Engineer: The surface to cover is a mostly helical patch, with adjoining loop residues, on a hydrogenase maturation protease from Thermoplasmata. The binder is a nanobody.

The target sequence: MSSFAVVGLGNPLRGDDGVGIVLIERLRECSVKLPRGVEILDGGTGGLGLVHVFSRFETIIVVDAVDFGGKPGAYRFFKLDEVESFSSDNVLSSHEDDFLKVLSFFKKLDSSPKKVFVFGVQPKSVSYGMKLSSEVEERVGFLVDELIKKVTSVFS

The starting nanobody: DVQLVESGGGVVQPGGSLRLSCVASGYTSSLDYMGWYRQAPGKEREKVAHIILSYHTEYADSAKGRFTISRDESKNTVYLQMNSLRPEDTAAYYCRAVDFDDGPDYWGQGTLVTVSS

A model of the two together, with the target as the first chain:
């Protein structure tokens, strides 16, 4: 029995740190393009919100701003267990500490394995402000299309 | 500081039932994870069941369909209802609690369950 969630993380008051939230809101507007049974959730900035999601779902795609050294608005999509050490090196987001805490928490619990993926968008600026940078904003349509493809691919 | 006290263990015949209780005291925040583990003589401790956020449950294969974990958050108590008990369920049963925010693991002292004719 498949339980599948797409979870947006971010602070919409912090520029491109809000991109995960923007993308999942746009994904909700296009939900007819997604397989049935995919839930779309706002995970806030992490923490207990992610514990709730990880407790409810076996397959999770996390949509977030991730600094992987790319151009603003570029993205990477990866399965978390394939890059288990990435978090301590050079790939950082503002929510990495909370994300790692949730992963560590569930590893301590001897729980069933989860399939966790990250759709990470390269930010330009996370300064205070309610708007995405123009570089990230102009790619939102493309990013939503790509996210739909990844969701559909993981679902099947 | 959190303390966990198990009760409800005892001797039962195969096919019988027992209800274990674990009462948490001394804490001021929610315990995000509560679970039951067991250890038979000469074996490693293994998870039997857990409950997260008072309603997300998971069971070991050996417990599915026979055991039910539940929680009364107002009393800070977690239960394990064990039905259709078998001799291989004989073990010391331990309650475990974990807080999300880097709290230590809390373990109870254990309660003994013996299934024999």

Analyst: Every structure and outcome here is computed, with no experimental confirmation. Numbering is sequential along each chain and follows no antibody scheme. Each mutant is compared with the parent sequence, the best design so far.

Engineer: Evaluate H to Y at position 56 with D to T at position 102: better binder, worse, or equivalent?

Analyst: Worse, by prediction. Neither the start nor this mutant, altered in CDR2 and CDR3, can be placed reliably on the target, so contacts offer no explanation.

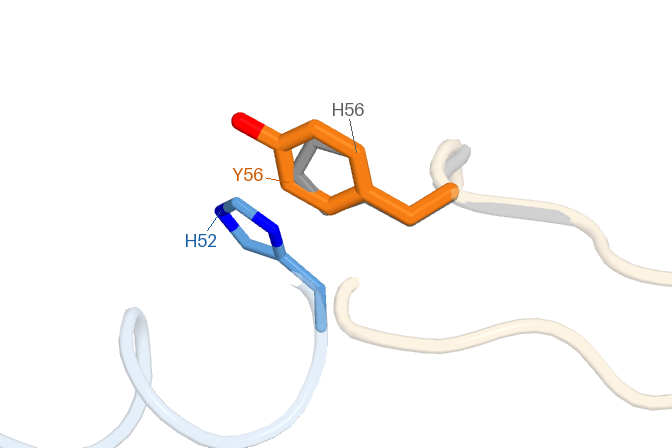
H to Y at position 56 near target H52, with the old binder laid onto the new pose; old side chains are gray, new ones orange and target residues blue. In every panel, a dashed line is a polar contact in that particular model; some don't hold up in repeat predictions, and the text doesn't count them.

Engineer: I only have budget for improvements. Does H to Y at position 56 alone qualify?

Analyst: It qualifies; predicted binding goes up, and this becomes the parent sequence. The binder now takes a definite pose, with Y56 hydrogen bonding to target H52 and lying against H52, S55 and R56. Tyrosine's larger ring and hydroxyl plausibly suit this polar patch. The comparison also implicates threonine 102 in the previous loss.

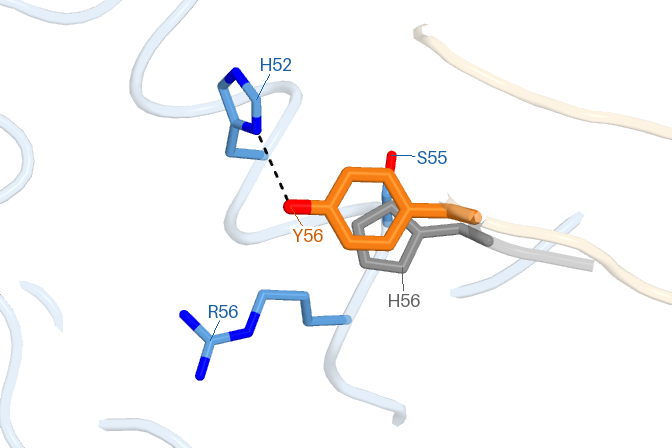
H to Y at position 56, with target H52, S55 and R56.

Engineer: Suppose we introduce D to F at position 32, V to P at 98 and D to A at 101. What happens to binding?

Analyst: It is predicted to weaken, and the pose becomes uncertain. In the parent sequence, D32 grazes target F105, V98 rests on F105 and L109, and D101 forms a salt bridge with K101. Losing that charge pair or constraining CDR3 with proline could hurt, but the effects cannot be separated.

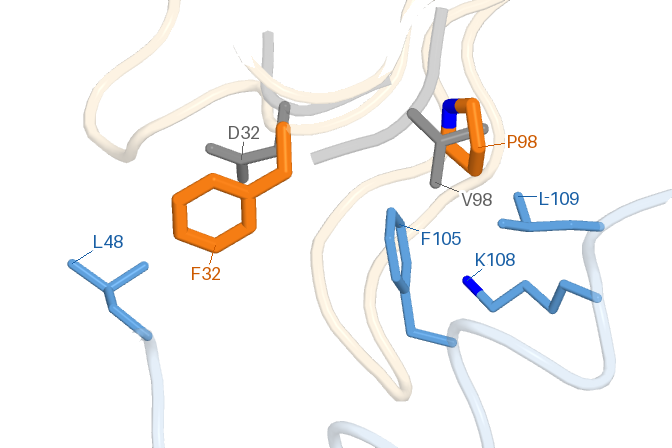
V to P at position 98 and D to F at 32, with target L48, F105, K108 and L109.

Engineer: Say whether Y to W at position 33 with Y to T at 56 hurts or helps.

Analyst: It hurts predicted binding, leaving no reliable pose. Binder Y33, in CDR1, normally meets target F105 and L109. Tryptophan may crowd that spot, or threonine may be too short to replace Y56 against target H52, S55 and R56.

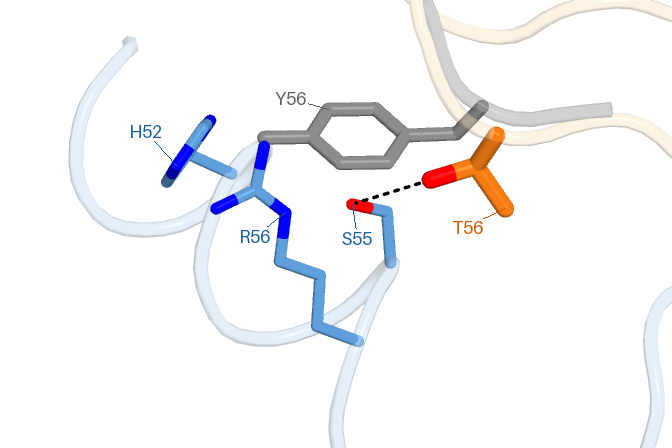
Y to T at position 56, with target H52, S55 and R56.

Engineer: Does D to L at position 32 make this a weaker binder?

Analyst: Not weaker; predicted stronger, in fact, and it is kept. Where aspartate only brushes target F105, leucine sits against the ring, and a nonpolar side chain is probably the better neighbor there. Binder D99 also gains a backbone hydrogen bond to target K108.

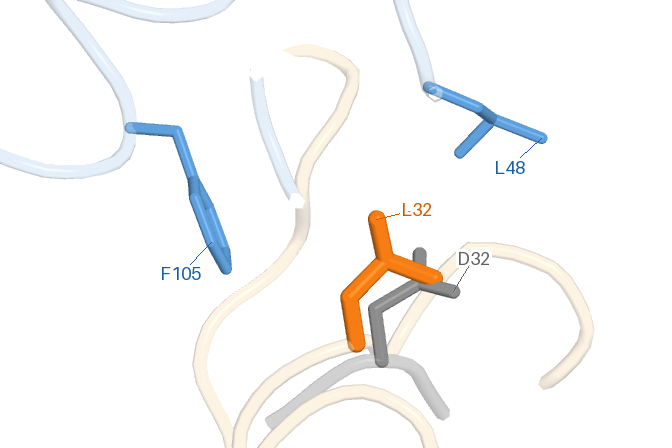
D to L at position 32, with target L48 and F105.

Engineer: Weaker or stronger: G to L at position 103 with P to S at 104?

Analyst: Stronger, as modelled, and both carry forward. Binder position 103 trades a backbone hydrogen bond to target K108 for packing against S104 and F105. Binder D99 loses its bond to K108, while D105 comes against that lysine. Extra nonpolar contact may explain the gain. Neither residue at binder position 104 touches the target steadily, though removing proline could reshape CDR3.

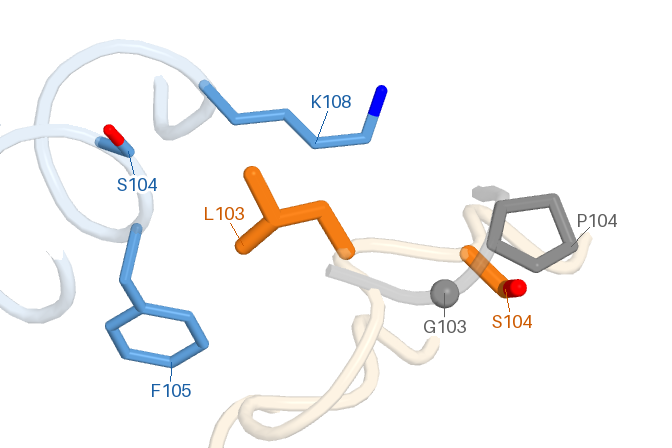
G to L at position 103 and P to S at 104, with target S104, F105 and K108.

Engineer: Evaluate L to F at position 53: better, worse, or equivalent?

Analyst: About equivalent in prediction, so the parent sequence stays. Both side chains cover target V51 and H52. Binder Y55 and F100 gain contacts with H52 and L48 respectively, but binder Y37 and R96 lose their bonds to target D110, perhaps cancelling the benefit.

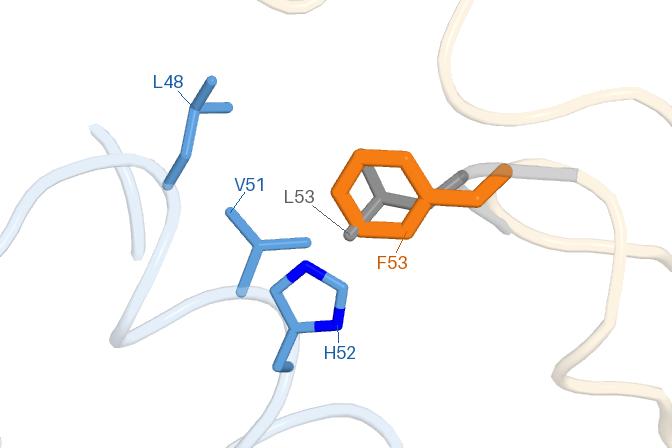
L to F at position 53, with target L48, V51 and H52.

Engineer: Does L to F at position 53, with Y to E at 55 and D to E at 101, qualify for my budget?

Analyst: It does; computed binding rises, and all three enter the parent sequence. F53 still covers target V51 and H52, and position 55 makes no lasting contact either way. E101 keeps the salt bridge to target K101 and adds a backbone hydrogen bond. Binder Y37 gains packing with target D110, as do H50 and E58 with S111. Since F53 alone changes little, one or both glutamates probably matter.

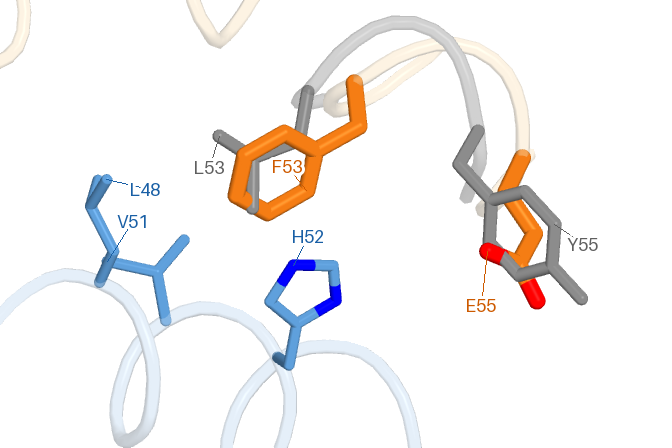
L to F at position 53 and Y to E at 55, with target L48, V51 and H52.

Engineer: Suppose F to E at position 100 is introduced. What happens?

Analyst: Binding is expected to weaken greatly. This CDR3 phenylalanine reaches target L48, V51, K101, V102 and F105, whereas glutamate only skims L48. A charged group is presumably a poor replacement for a ring in such a hydrophobic site.

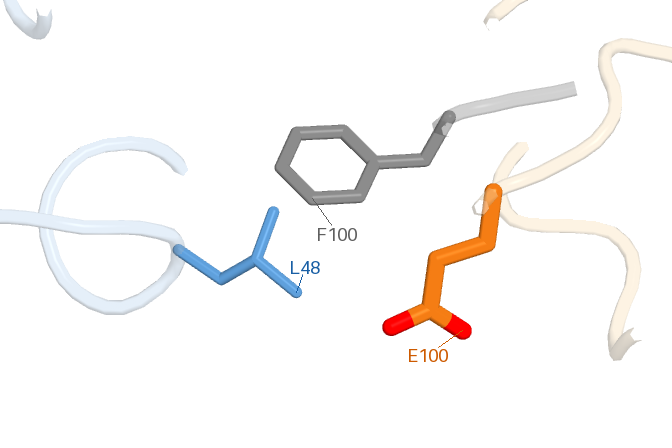
F to E at position 100 near target L48, with the old binder laid onto the new pose.

Engineer: Say whether Y to L at position 56 with D to R at 99 hurts or helps.

Analyst: It hurts, by prediction. Leucine still touches target H52 and S55 but loses the hydrogen bond and the R56 contact. Position 99 hardly meets target F105 with either residue. Binder H50 and E58 lose contacts along target S111 and S112, and binder R96 sits near the like charge of K108. Either substitution could be responsible.

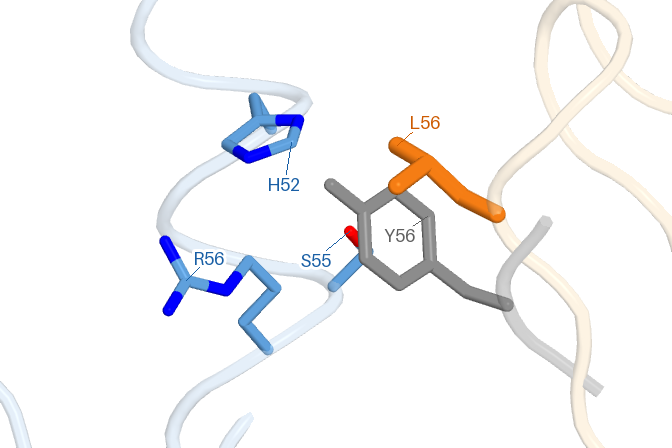
Y to L at position 56, with target H52, S55 and R56.

Engineer: I wonder whether F to I at position 100 makes a weaker binder.

Analyst: Yes, predicted weaker. Isoleucine retains target L48, K101 and F105 but misses V51 and V102, and binder R96 again approaches target K108. The loss is smaller than with glutamate, suggesting that both nonpolar character and the ring's reach count.

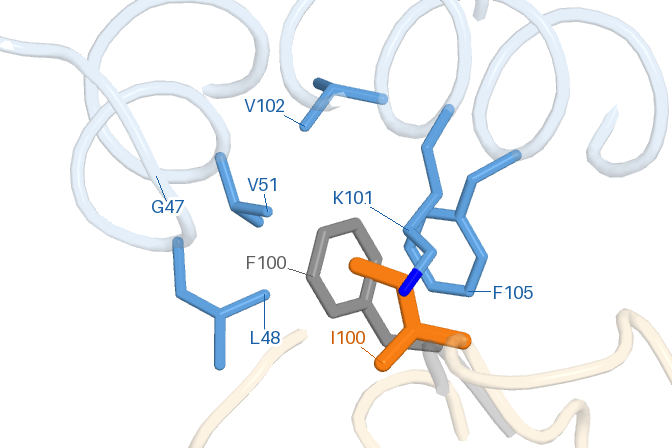
F to I at position 100, with target G47, L48, V51, K101, V102 and F105.

Engineer: Weaker or stronger: Y to F at position 33 with Y to R at 56?

Analyst: Weaker, as computed. F33 preserves the contacts with target F105 and L109. Arginine leaves target H52, bonds to the backbone of S55 and lies against R56, another positive residue. That makes it the likelier cause, though it is not isolated. Binder L32 also loses target F105, and Y37 loses D110.

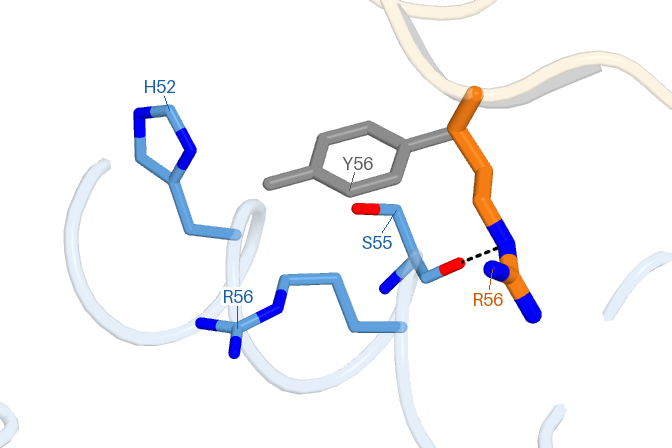
Y to R at position 56, with target H52, S55 and R56.

Engineer: Evaluate Y to E at position 33 with I to G at 52: better, worse, or equivalent?

Analyst: Far worse in prediction, with no dependable pose. In the parent sequence, Y33 covers target F105 and L109, and I52 meets F106. Adding a charge and removing a side chain probably strips away hydrophobic support, though their shares are unknown.

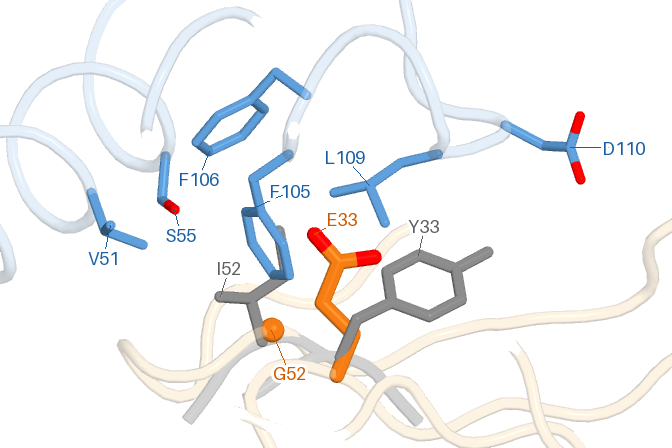
Y to E at position 33 and I to G at 52, laid onto the earlier design's pose, with target V51, S55, F105, F106, L109 and D110.

Engineer: Does F to L at position 53 with E to K at 58 earn a place in my budget?

Analyst: It doesn't; predicted binding is about flat, so the parent sequence stays. Leucine holds target V51 and H52 and adds L48. Lysine gives up glutamate's contacts with target S111 and S112, and binder Y37 and K47 lose hydrogen bonds to D110. The contacts do not explain why this costs so little.

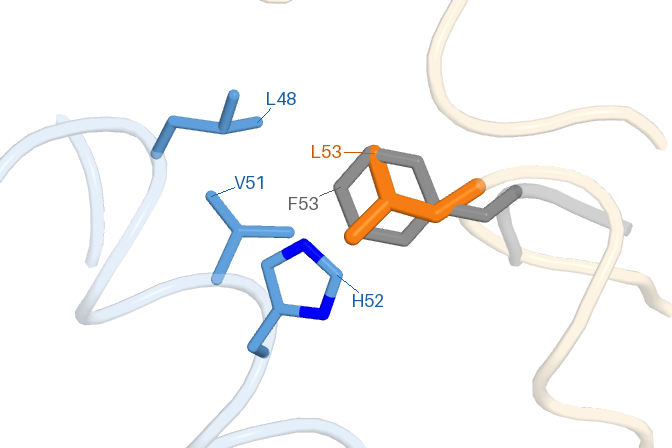
F to L at position 53, with target L48, V51 and H52.

Engineer: Suppose we make F to A at position 53. What happens to binding?

Analyst: It is expected to weaken. Phenylalanine covers target V51 and H52, while alanine scarcely reaches H52, and some contacts with target D110 and S111 disappear too. This CDR2 position seems to need bulk.

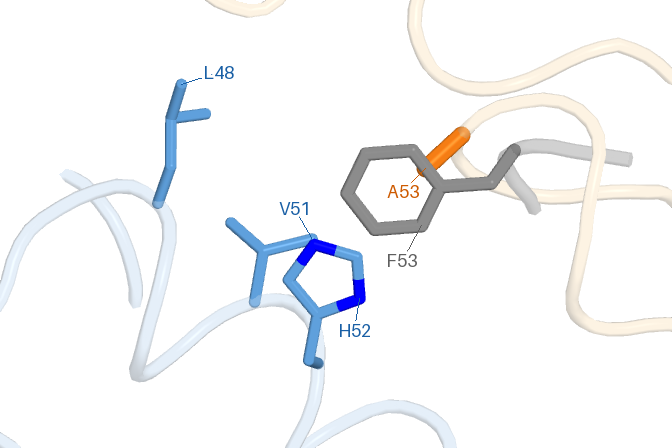
F to A at position 53, with target L48, V51 and H52.

Engineer: Say whether F to V at position 53 with V to W at 98 hurts or helps.

Analyst: It hurts predicted binding badly. Valine keeps target H52 but loses V51. Tryptophan meets the same target F105, K108 and L109 as V98, yet binder Y37 and K47 lose their bonds to D110. Its size may shift the binder, but neither substitution is isolated.

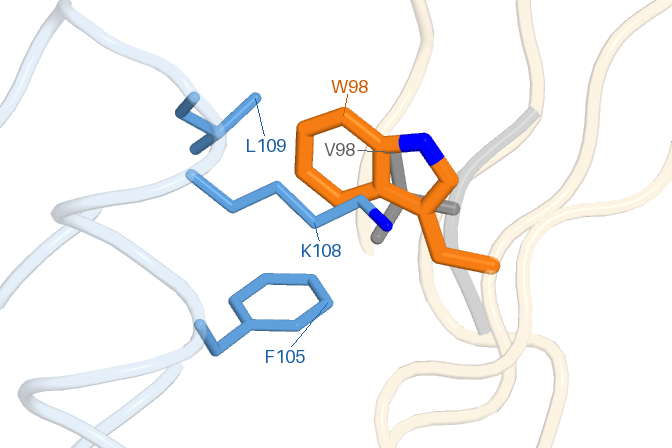
V to W at position 98, with target F105, K108 and L109.

Engineer: Which design is best overall?

Analyst: The one carrying L32, F53, E55, Y56, E101, L103 and S104. It is predicted to bind far better than the start, with moderate confidence in the interface.

Its sequence: DVQLVESGGGVVQPGGSLRLSCVASGYTSSLLYMGWYRQAPGKEREKVAHIIFSEYTEYADSAKGRFTISRDESKNTVYLQMNSLRPEDTAAYYCRAVDFEDLSDYWGQGTLVTVSS

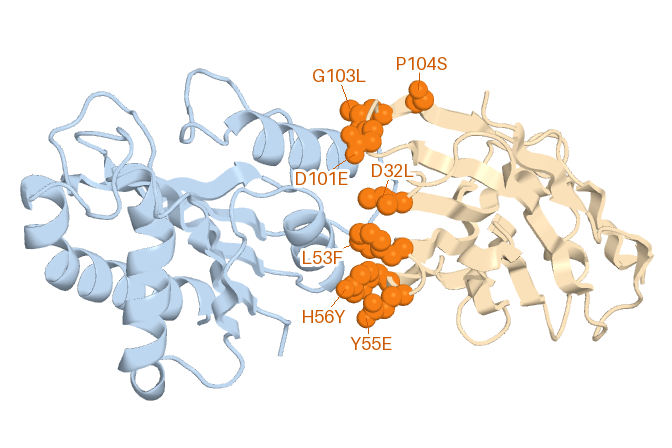
The final complex, with the target pale blue, the binder pale orange and side chains that differ from the start as orange spheres.

Engineer: What does this target want from a binder?

Analyst: The predictions favor nonpolar cover around target F105, supplied by binder L32, Y33, V98, F100 and L103, with I52 on neighboring F106. Single substitutions support leucine over aspartate at 32, phenylalanine at 100, tyrosine at 56 against target H52, and a bulky leucine or phenylalanine at 53.

Around that core, the modelled interface pairs charges: binder E101 with target K101, D105 with K108, and R96 with D110, which framework Y37 and K47 also hydrogen bond. The predictions disfavor glutamate or isoleucine at 100, alanine at 53 and threonine at 102. From combined substitutions only, they also caution against glutamate at 33, glycine at 52, proline or tryptophan at 98, and replacing Y56.